# Fitting a nanobody to the helices and loop of the enterocin A immunity protein

A site that mixes exposed hydrocarbon, charged side chains and open backbone poses a chemical problem: a binder has to cover the greasy parts without stranding polar groups away from water. The bacterial enterocin A immunity protein offered such a site to a 112-residue nanobody. Every structure described here was computed, and every statement about binding was inferred from those structures without any measurement.

Target sequence: MKWFAGGSERSVKALELIQNLQNSIEGKSEQKEISQLFQRYQSELESNASSVPFILSRMNVELFEVLTKHKINLSSEQLELLKELQKLSQIRYGY

Starting nanobody: EVQLVESGGGLVQAGGSLRLSCVASGIILKSYLVAWYRQPPGNERDWVATIFQDLTVYADSVKGRFTVSRDNAKNTLYLQMNSLEPEDTATYYCWDNKHDIWGQGTLVTVSS

This is the structural model for those sequences.
């Protein structure tokens, strides 16, 4: 059990951060596009289709495009969640 | 009070280059998602580029020609524009996501 935690630990952390972001953006029409975006990347993380940094790098690009095109304001809490996600996406080898 | 002030616009010949600046006060740009937009005459504002931490993202129309960067010591956001075309003519704005604050804009005119 614990020997699987290393690689899956980063995936679990990423999924936790994404779920917290998802919960925090309820109630706006632009939330639907962001929610669908998060669901797609959650599925990729769960399937282990590629490494966590590569999945998150693609998600960050798409997310920033949506946030800026729709001028979606983020709270301080949401910005901290994004900072944590970016740290996971910057790990090149196996994380 | 949060303020963003754009500068560096002007008249430039097609194929030329220009660097825009956005000086911030009341916030530390490094901590926020900030973006450049442009508004062509008679049109809506279009997104140009975004920077957050070390991640930069560009609209397809400017990829390879424009570069966004940030000088944290000067609390300033830059937009380096190369290979300018007449369709790049617009008023350019910087925008801070957290506070939903815009600058007053700086006009760029690209002549053919």
């Amino acid at each position: 059990m614990k020997w699987f935690a290393g690689g899956s630990e980063r995936s679990v952390k990423a999924l936790e951060l994404i779920q917290n972001l998802q919960n925090s953006i309820e109630g706006k029409s632009e939330q639907k596009e962001i929610s669908q975006l998060f669901q797609r990347y959650q599925s990729e993380l769960e399937s282990n289709a590629s490494s966590v940094p590569f999945i998150l790098s693609r998600m960050n690009v798409e997310l920033f495009e949506v946030l800026t095109k729709h001028k979606i304001n983020l709270s301080s809490e949401q910005l901290e969640l994004l900072k944590e996600l970016q740290k996971l996406s910057q790990i090149r080898y196996g994380y | 009070e949060v303020q963003l002030v754009e500068s560096g616009g002007g008249l430039v010949q097609a194929g030329g280059s220009l660097r825009l600046s956005c000086v911030a006060s009341g916030i530390i740009l490094k901590s926020y998602l900030v973006a450049w937009y442009r508004q062509p005459p008679g049109n809506e504002r279009d997104w140009v580029a975004t920077i957050f931490q070390d991640l930069t993202v560009y609209a397809d129309s400017v990829k390879g020609r424009f570069t966004v960067s940030r000088d944290n010591a000067k609390n300033t956001l830059y937009l380096q524009m190369n290979s300018l075309e007449p369709e790049d003519t617009a008023t350019y704005y910087c925008w801070d996501n957290k506070h939903d604050i815009w600058g007053q804009g700086t006009l760029v005119t690209v002549s053919s």

Residues are numbered sequentially along each chain, not by an antibody scheme. On the target, helices presented the nonpolar F64, L79 and L82 among polar residues such as T68, K83 and Q86, and a loop ran from K71 to S75. Each trial altered the parent sequence, meaning the best design up to that point, and its changes were carried forward only if predicted binding improved.

## The target's loop and helical face

Trial 1 made the change N97->L in CDR3, where the asparagine had hydrogen-bonded to the backbone of the target's I72 and L74. In terms of predicted binding, this was a step backward from the parent sequence. The variant could not be placed reliably on the target. Leucine is about the size of asparagine but has no amide, so losing those bonds was a plausible cost in this parent.

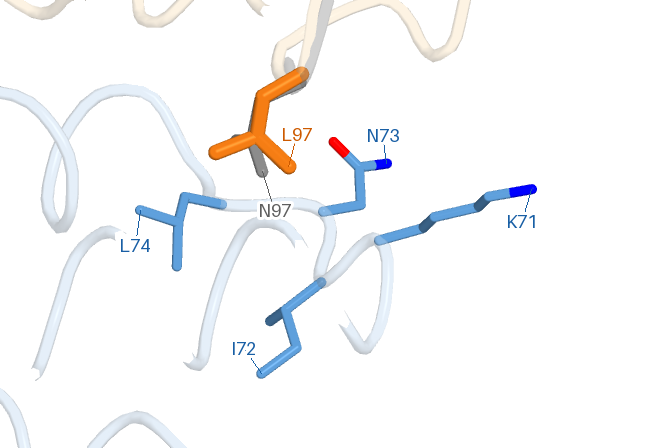
N97->L beside the target's K71, I72, N73 and L74, with the old side chain gray, the new one orange and the target's residues blue. Here and below, any dashes link polar atoms that lie close in one sampled model; some don't hold up in repeat predictions, and the text doesn't count them.

Trial 2 introduced T50->Q in CDR2, replacing a threonine that hydrogen-bonded to the target's T68. When placed in the parent sequence, it shifted predicted binding unfavorably, and no dependable model of the complex emerged. Glutamine can also form hydrogen bonds, but its longer reach may have put a polar group where it had no partner.

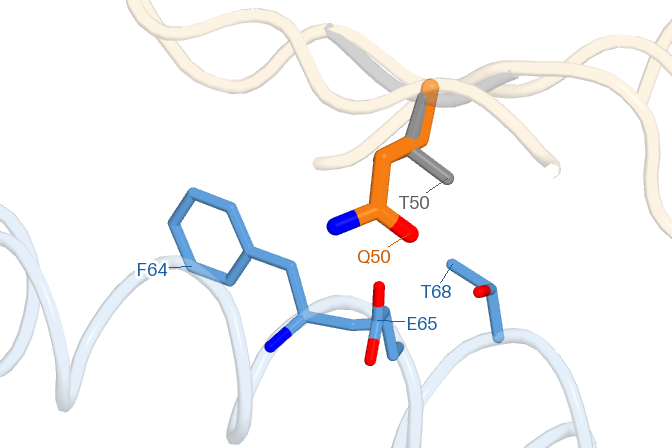
T50->Q, laid onto the earlier design's pose, with the target's F64, E65 and T68.

Trial 3 tested F52->N in CDR2. The phenylalanine had rested against the target's F64, L79, L82 and K83, while its backbone hydrogen-bonded to Q86. For this variant, the predicted strength of binding shrank, and its position on the target became uncertain. A small amide was probably a poor substitute for a ring covering so much nonpolar surface.

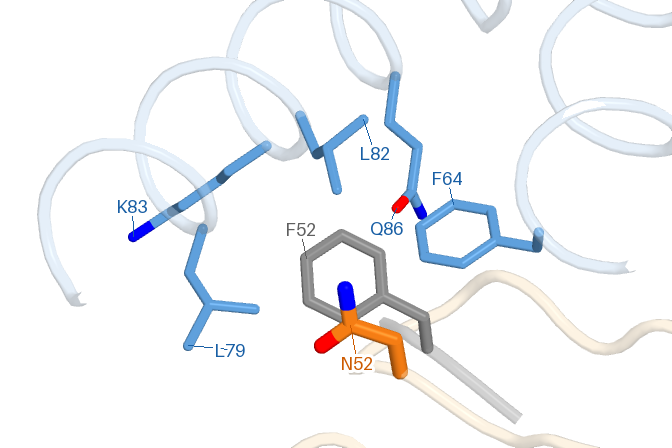
F52->N with the target's F64, L79, L82, K83 and Q86.

Trial 4 combined L33->K/V57->I. L33 in CDR1 had touched the target's F64, and V57 in CDR2 had met V61, F64 and E65. With this pair, the modelled hold on the target loosened, leaving no trustworthy pose. A charge beside F64 could have been costly, as could extra bulk at position 57, but the trial did not separate the two.

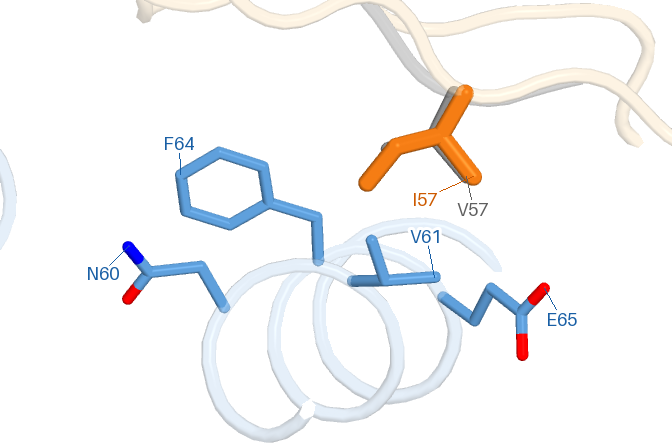
V57->I, laid onto the earlier design's pose, with the target's N60, V61, F64 and E65.

Trial 5 paired L33->P/L55->I, replacing two leucines that bordered the target's F64; L55, in CDR2, also touched N60. The variant was built from the parent sequence and was predicted to be the weaker binder. Its placement was unresolved. Proline constrains the backbone and isoleucine branches closer to it than leucine does, so either might have spoiled the fit despite being nonpolar.

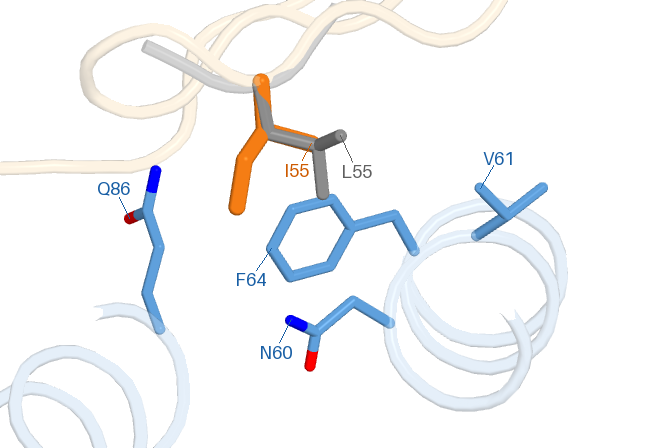
L55->I, laid onto the earlier design's pose, with the target's N60, V61, F64 and Q86.

## CDR3 and CDR1 around the loop and L79

Trial 6 made the change K98->Y in CDR3, where the lysine had lain against the target's S76 and L79. Relative to the parent sequence, it was predicted to be beneficial for binding. The tyrosine kept both contacts and reached S75, and the binder's N97 settled against L74, although L33 lost touch with F64. A broad, uncharged ring probably covered this partly polar surface better than a flexible lysine. Y98 became part of the parent sequence.

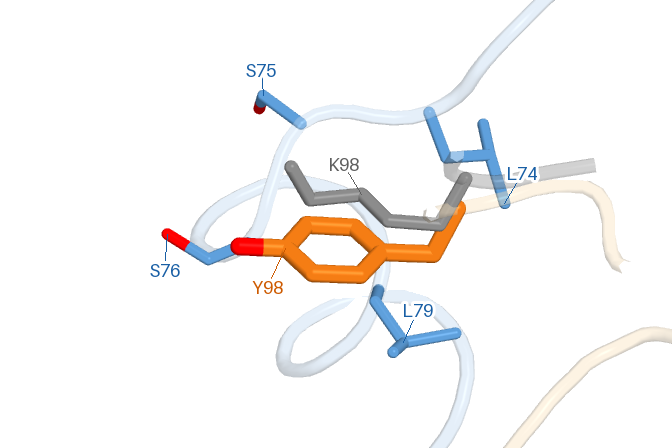
K98->Y with the target's L74, S75, S76 and L79.

Trial 7 tried S31->H in CDR1, whose serine only grazed the target's L79 and K83. In terms of computed binding, it was a setback from the parent sequence. The histidine merely brushed K83. Such faint contacts explained little, though the larger ring evidently found no new surface to cover.

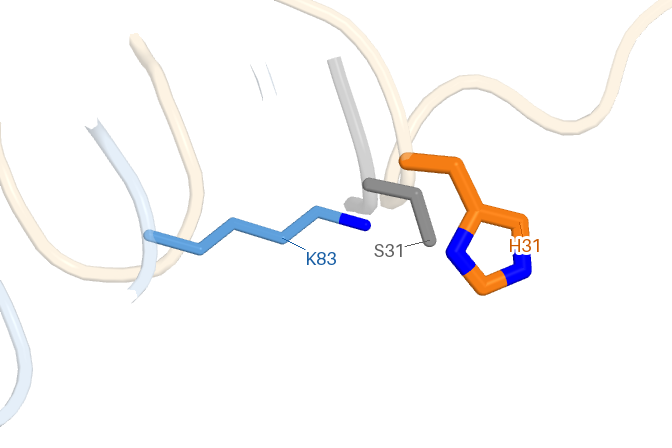
S31->H near the target's K83.

Trial 8 swapped an amide and an acid in CDR3 with N97->D/D100->N. N97 had hydrogen-bonded to the backbone of the target's I72 and L74 and, through its own backbone, to N73; D100 had leaned on N73. Placed in the parent sequence, the pair shifted predicted binding sharply for the worse, and no reliable pose remained. Aspartate lacks the side-chain hydrogen-bond donor of asparagine and could repel backbone carbonyls, but the change at position 100 may also have contributed.

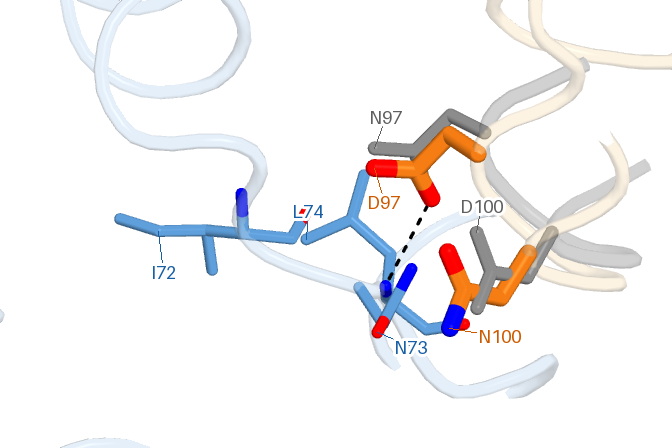
N97->D/D100->N with the target's I72, N73 and L74.

Trial 9 combined S31->G/D100->P, removing the serine's light contact with the target's L79 and K83 and the aspartate's contact with N73. For this variant, the expected strength of binding fell, and the complex could not be modelled with confidence. Glycine frees a backbone and proline restricts it, so either loop might have changed shape.

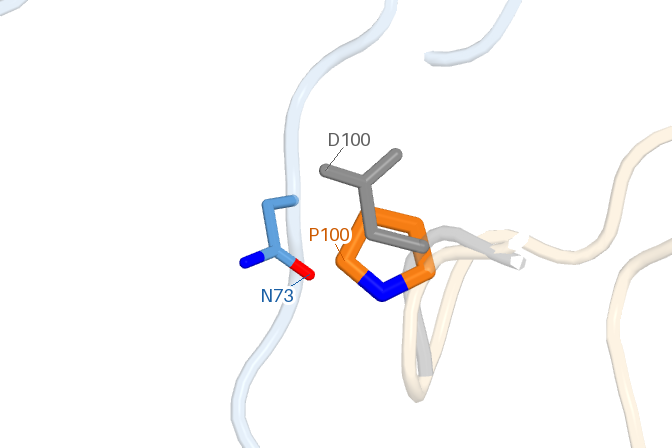
D100->P beside the target's N73.

## CDR2 against the helices

Trial 10 introduced Q53->M, where the glutamine touched the target's Q86 in the current parent. With this change, the predicted hold on the target was essentially unchanged. Methionine lay along K83, Q86 and K87, and the binder's L33 regained F64. The hydrocarbon stems of lysines can accommodate a flexible nonpolar neighbor, but the wider contact brought no clear gain, and the parent was kept.

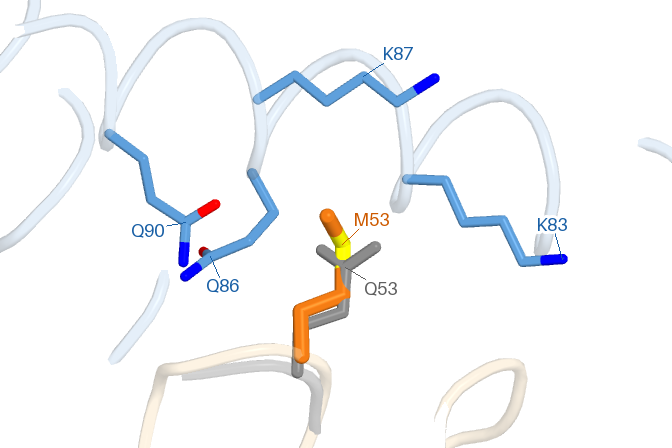
Q53->M with the target's K83, Q86, K87 and Q90.

Trial 11 tested T50->L, at the threonine that touched and hydrogen-bonded to the target's T68. Built from the same parent sequence, the variant was predicted to be neither stronger nor weaker. Leucine gave up the hydrogen bond but contacted both F64 and T68, and L33 again returned to F64. Nonpolar contact seemed to repay the lost bond, which the glutamine of trial 2 had apparently been unable to do. The parent stayed as it was.

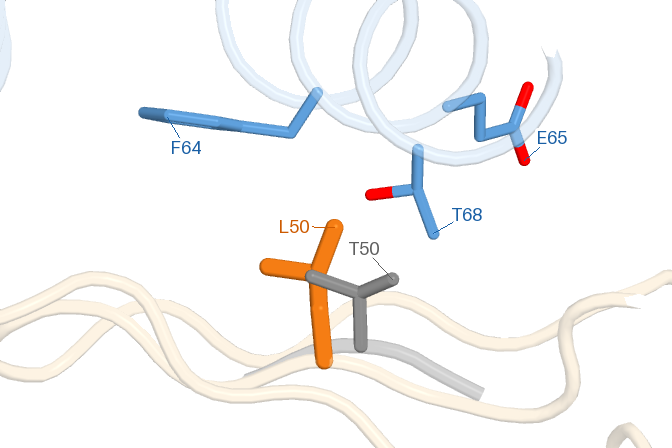
T50->L with the target's F64, E65 and T68.

Trial 12 joined the two as T50->L/Q53->M, replacing the threonine at the target's T68 and the glutamine at Q86 together. Relative to the parent sequence, the pair was predicted to be highly beneficial for binding. L50 met F64 and T68, M53 met K83, Q86 and K87, and L33 recovered F64.

All of these contacts had appeared in the single variants, so they did not explain the size of the gain. Perhaps nonpolar support on both sides of the binder's F52 seated CDR2 in a way that neither change could alone. Both were carried forward, showing that individually neutral changes can be worth combining.

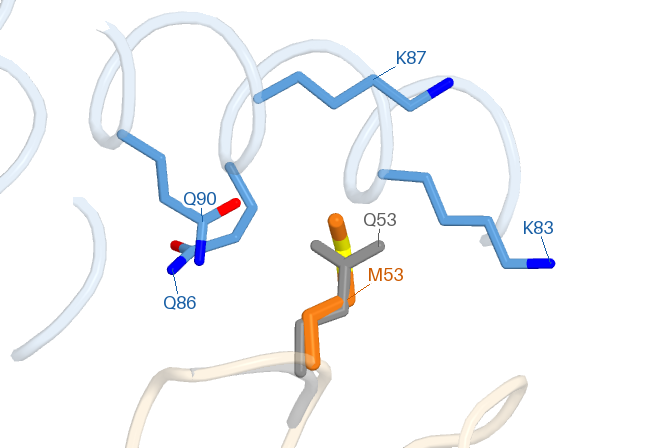
Q53->M, from the T50->L/Q53->M variant, with the target's K83, Q86, K87 and Q90.

## The lysines and the loop backbone

Trial 13 made the change S31->D, at a serine whose backbone now hydrogen-bonded to the target's K83. In terms of predicted binding, it was an improvement over the parent sequence. Aspartate kept the same backbone bond and showed no new contact. Its negative charge may have been attracted to the nearby lysine, an advantage that histidine had not offered, although no salt bridge was seen. D31 joined the parent sequence.

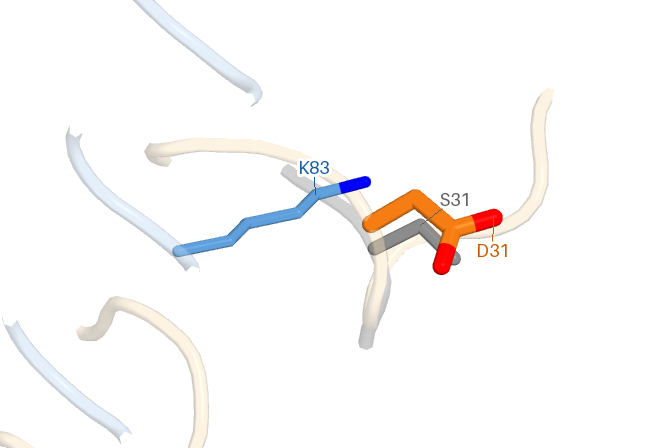
S31->D beside the target's K83.

Trial 14 introduced W95->H in CDR3, where the tryptophan had rested on the target's K71. When placed in the parent sequence, it left predicted binding about where it was and was not adopted. Histidine made no lasting contact with the target. The tryptophan's contact thus seemed dispensable, perhaps because the binder's framework residues Y37 and W102 also flanked K71.

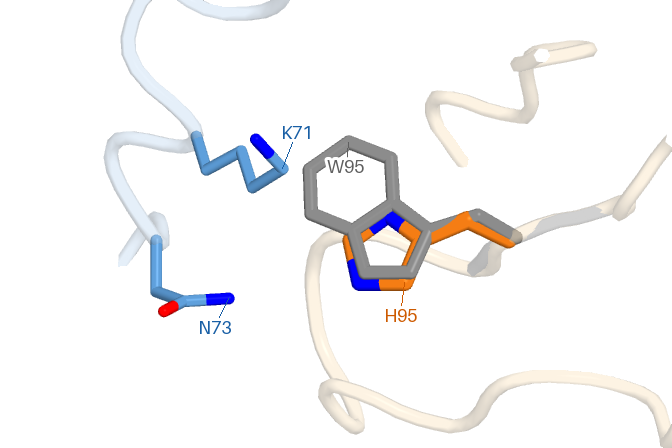
W95->H with the target's K71 and N73.

Trial 15 combined Y32->Q/N97->L. Y32 in CDR1 had lain against the target's L79, and N97 still bonded to the loop at I72, N73 and L74. For this variant, the predicted strength of binding shrank greatly. Q32 scarcely reached L79, while L97 touched L74 and kept only the bond from its own backbone to N73. The binder's L55 also moved from N60 to V61. Both nonpolar cover and hydrogen bonds had been lost, and this trial alone could not divide the cost.

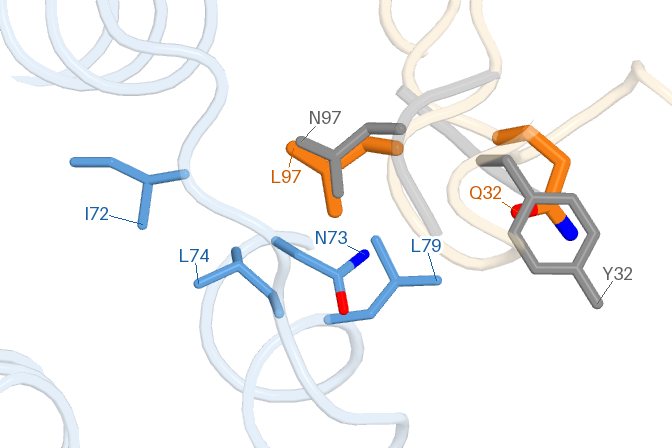
Y32->Q/N97->L with the target's I72, N73, L74 and L79.

Trial 16 applied N97->L by itself, replacing the same loop-bound asparagine while keeping Y32. The modelled hold on the target loosened, though less than in trial 15. Leucine contacted the target's L67, I72 and L74 and retained the backbone bond to N73, and L55 again traded N60 for V61. In this setting, nonpolar contact apparently did not make up for the amide's bonds. The milder loss also suggested that Y32->Q had done harm of its own.

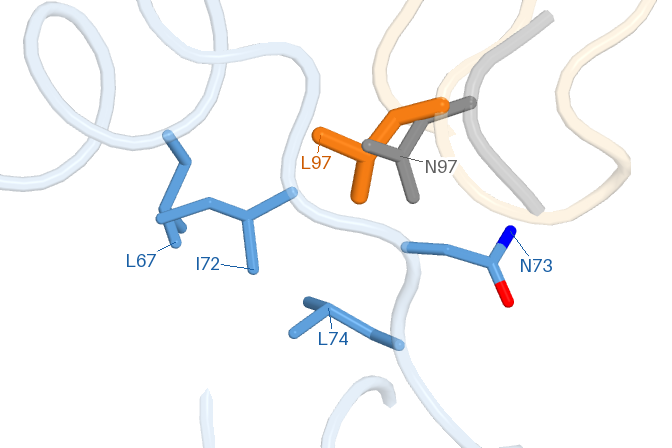
N97->L with the target's L67, I72, N73 and L74.

## CDR2 on the hydrophobic patch and CDR3 at the loop

Trial 17 tested M53->E, at the methionine lying along the target's K83, Q86 and K87. Built from the parent sequence, this variant was predicted to be much the weaker binder. Glutamate touched K83 and Q86, lost K87 and showed no salt bridge. Nearby lysines were therefore no guarantee that an acid would help. This position probably faced their hydrocarbon stems, and a charge next to the binder's own D54 may have added a penalty.

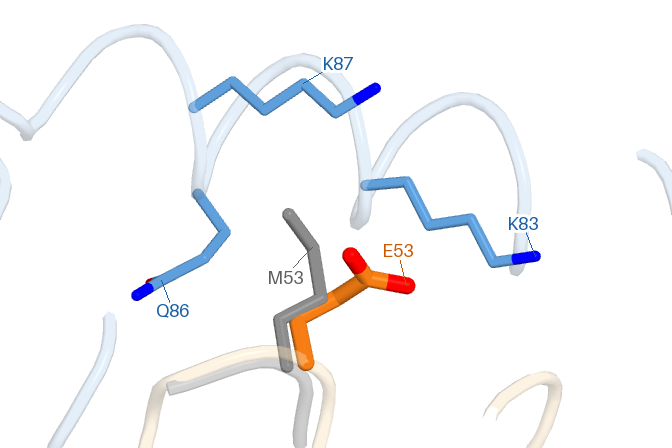
M53->E with the target's K83, Q86 and K87.

Trial 18 made the change F52->H, at the ring that covered the target's F64, L79, L82 and K83. Relative to the parent sequence, it was predicted to be severely detrimental to binding, and no credible pose was found. Histidine is aromatic, but smaller and more polar than phenylalanine. Together with F52->N, this suggested that the patch called for a large nonpolar surface and that a ring alone was not enough.

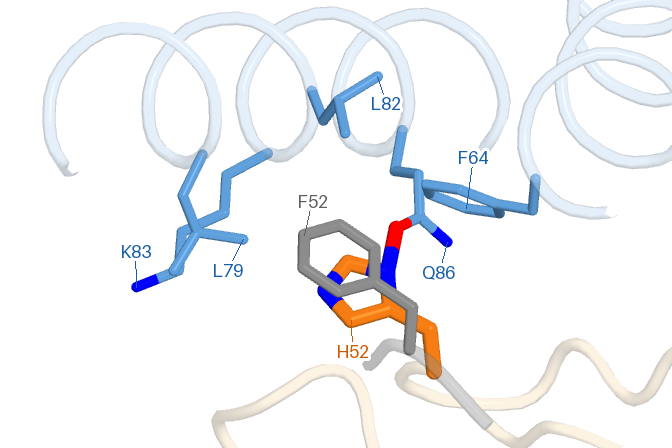
F52->H with the target's F64, L79, L82, K83 and Q86.

Trial 19 paired W95->H/N97->L, replacing the tryptophan on the target's K71 and the asparagine bonded to its loop. In terms of predicted binding, this was neither a gain nor a loss relative to the parent sequence, which was retained. H95 had no persistent target contact, while L97 touched L67 and L74 and formed a main-chain hydrogen bond with L74. The binder's R45 gained a backbone hydrogen bond to K71, and L55 shifted from N60 to V61. Since N97->L alone had been unfavorable, the smaller residue at position 95 may have let the loop settle differently and find replacement bonds.

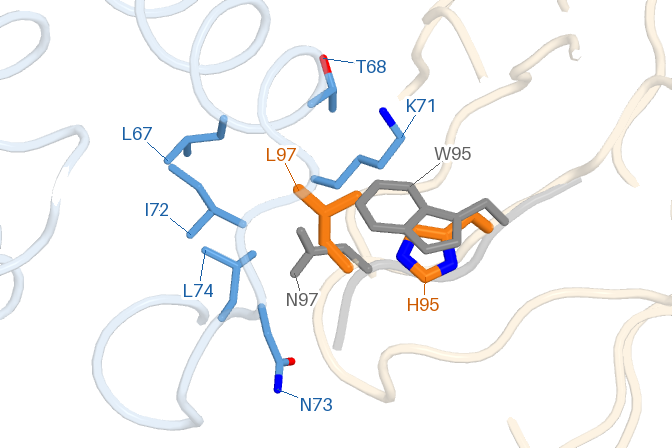
W95->H/N97->L with the target's L67, T68, K71, I72, N73 and L74.

## The assembled interface

The best design came from trial 13 and carried S31->D/T50->L/Q53->M/K98->Y. It was predicted to bind far better than the starting nanobody, and its interface was modelled with confidence.

Final nanobody: EVQLVESGGGLVQAGGSLRLSCVASGIILKDYLVAWYRQPPGNERDWVALIFMDLTVYADSVKGRFTVSRDNAKNTLYLQMNSLEPEDTATYYCWDNYHDIWGQGTLVTVSS

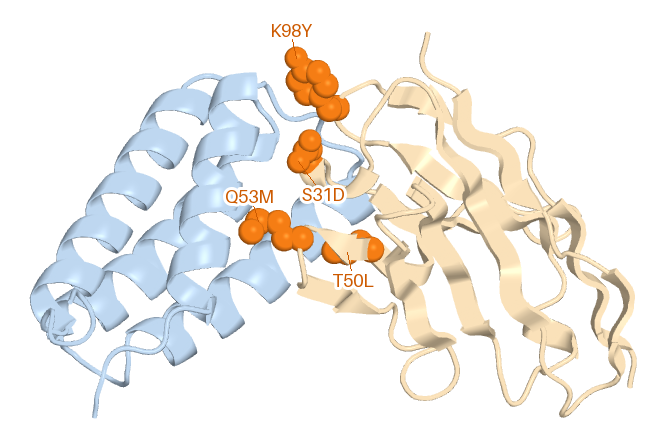
The whole final complex, with the target pale blue, the binder pale orange and the side chains that differ from the start shown as orange spheres.

## What this target asks of a binder

On the helices, the predictions favored nonpolar cover: the binder's F52 over the target's F64, L79 and L82, supported by L50 and M53 as a pair. L33, L55 and V57 lined the same face, though they were varied only in pairs. Toward the target's L79 and S76, the models favored tyrosines at binder positions 32 and 98, with the evidence for Y32 being indirect.

At the target's loop, the predictions favored the binder's N97 bonding to exposed backbone; leucine there broke even only alongside H95, while W95 itself appeared replaceable. The binder's Y37 and D54 supplied further hydrogen bonds, to the backbone of T68 and to Q86 and Q90 respectively, but were never varied.

Charge was favored selectively, with an acid welcome at binder position 31 near the target's K83 but strongly disfavored at 53. The predictions also argued against smaller polar residues at 52, glutamine at 50 and histidine at 31 and, less conclusively, against proline at 33 or 100 and the exchange of amide and acid between 97 and 100.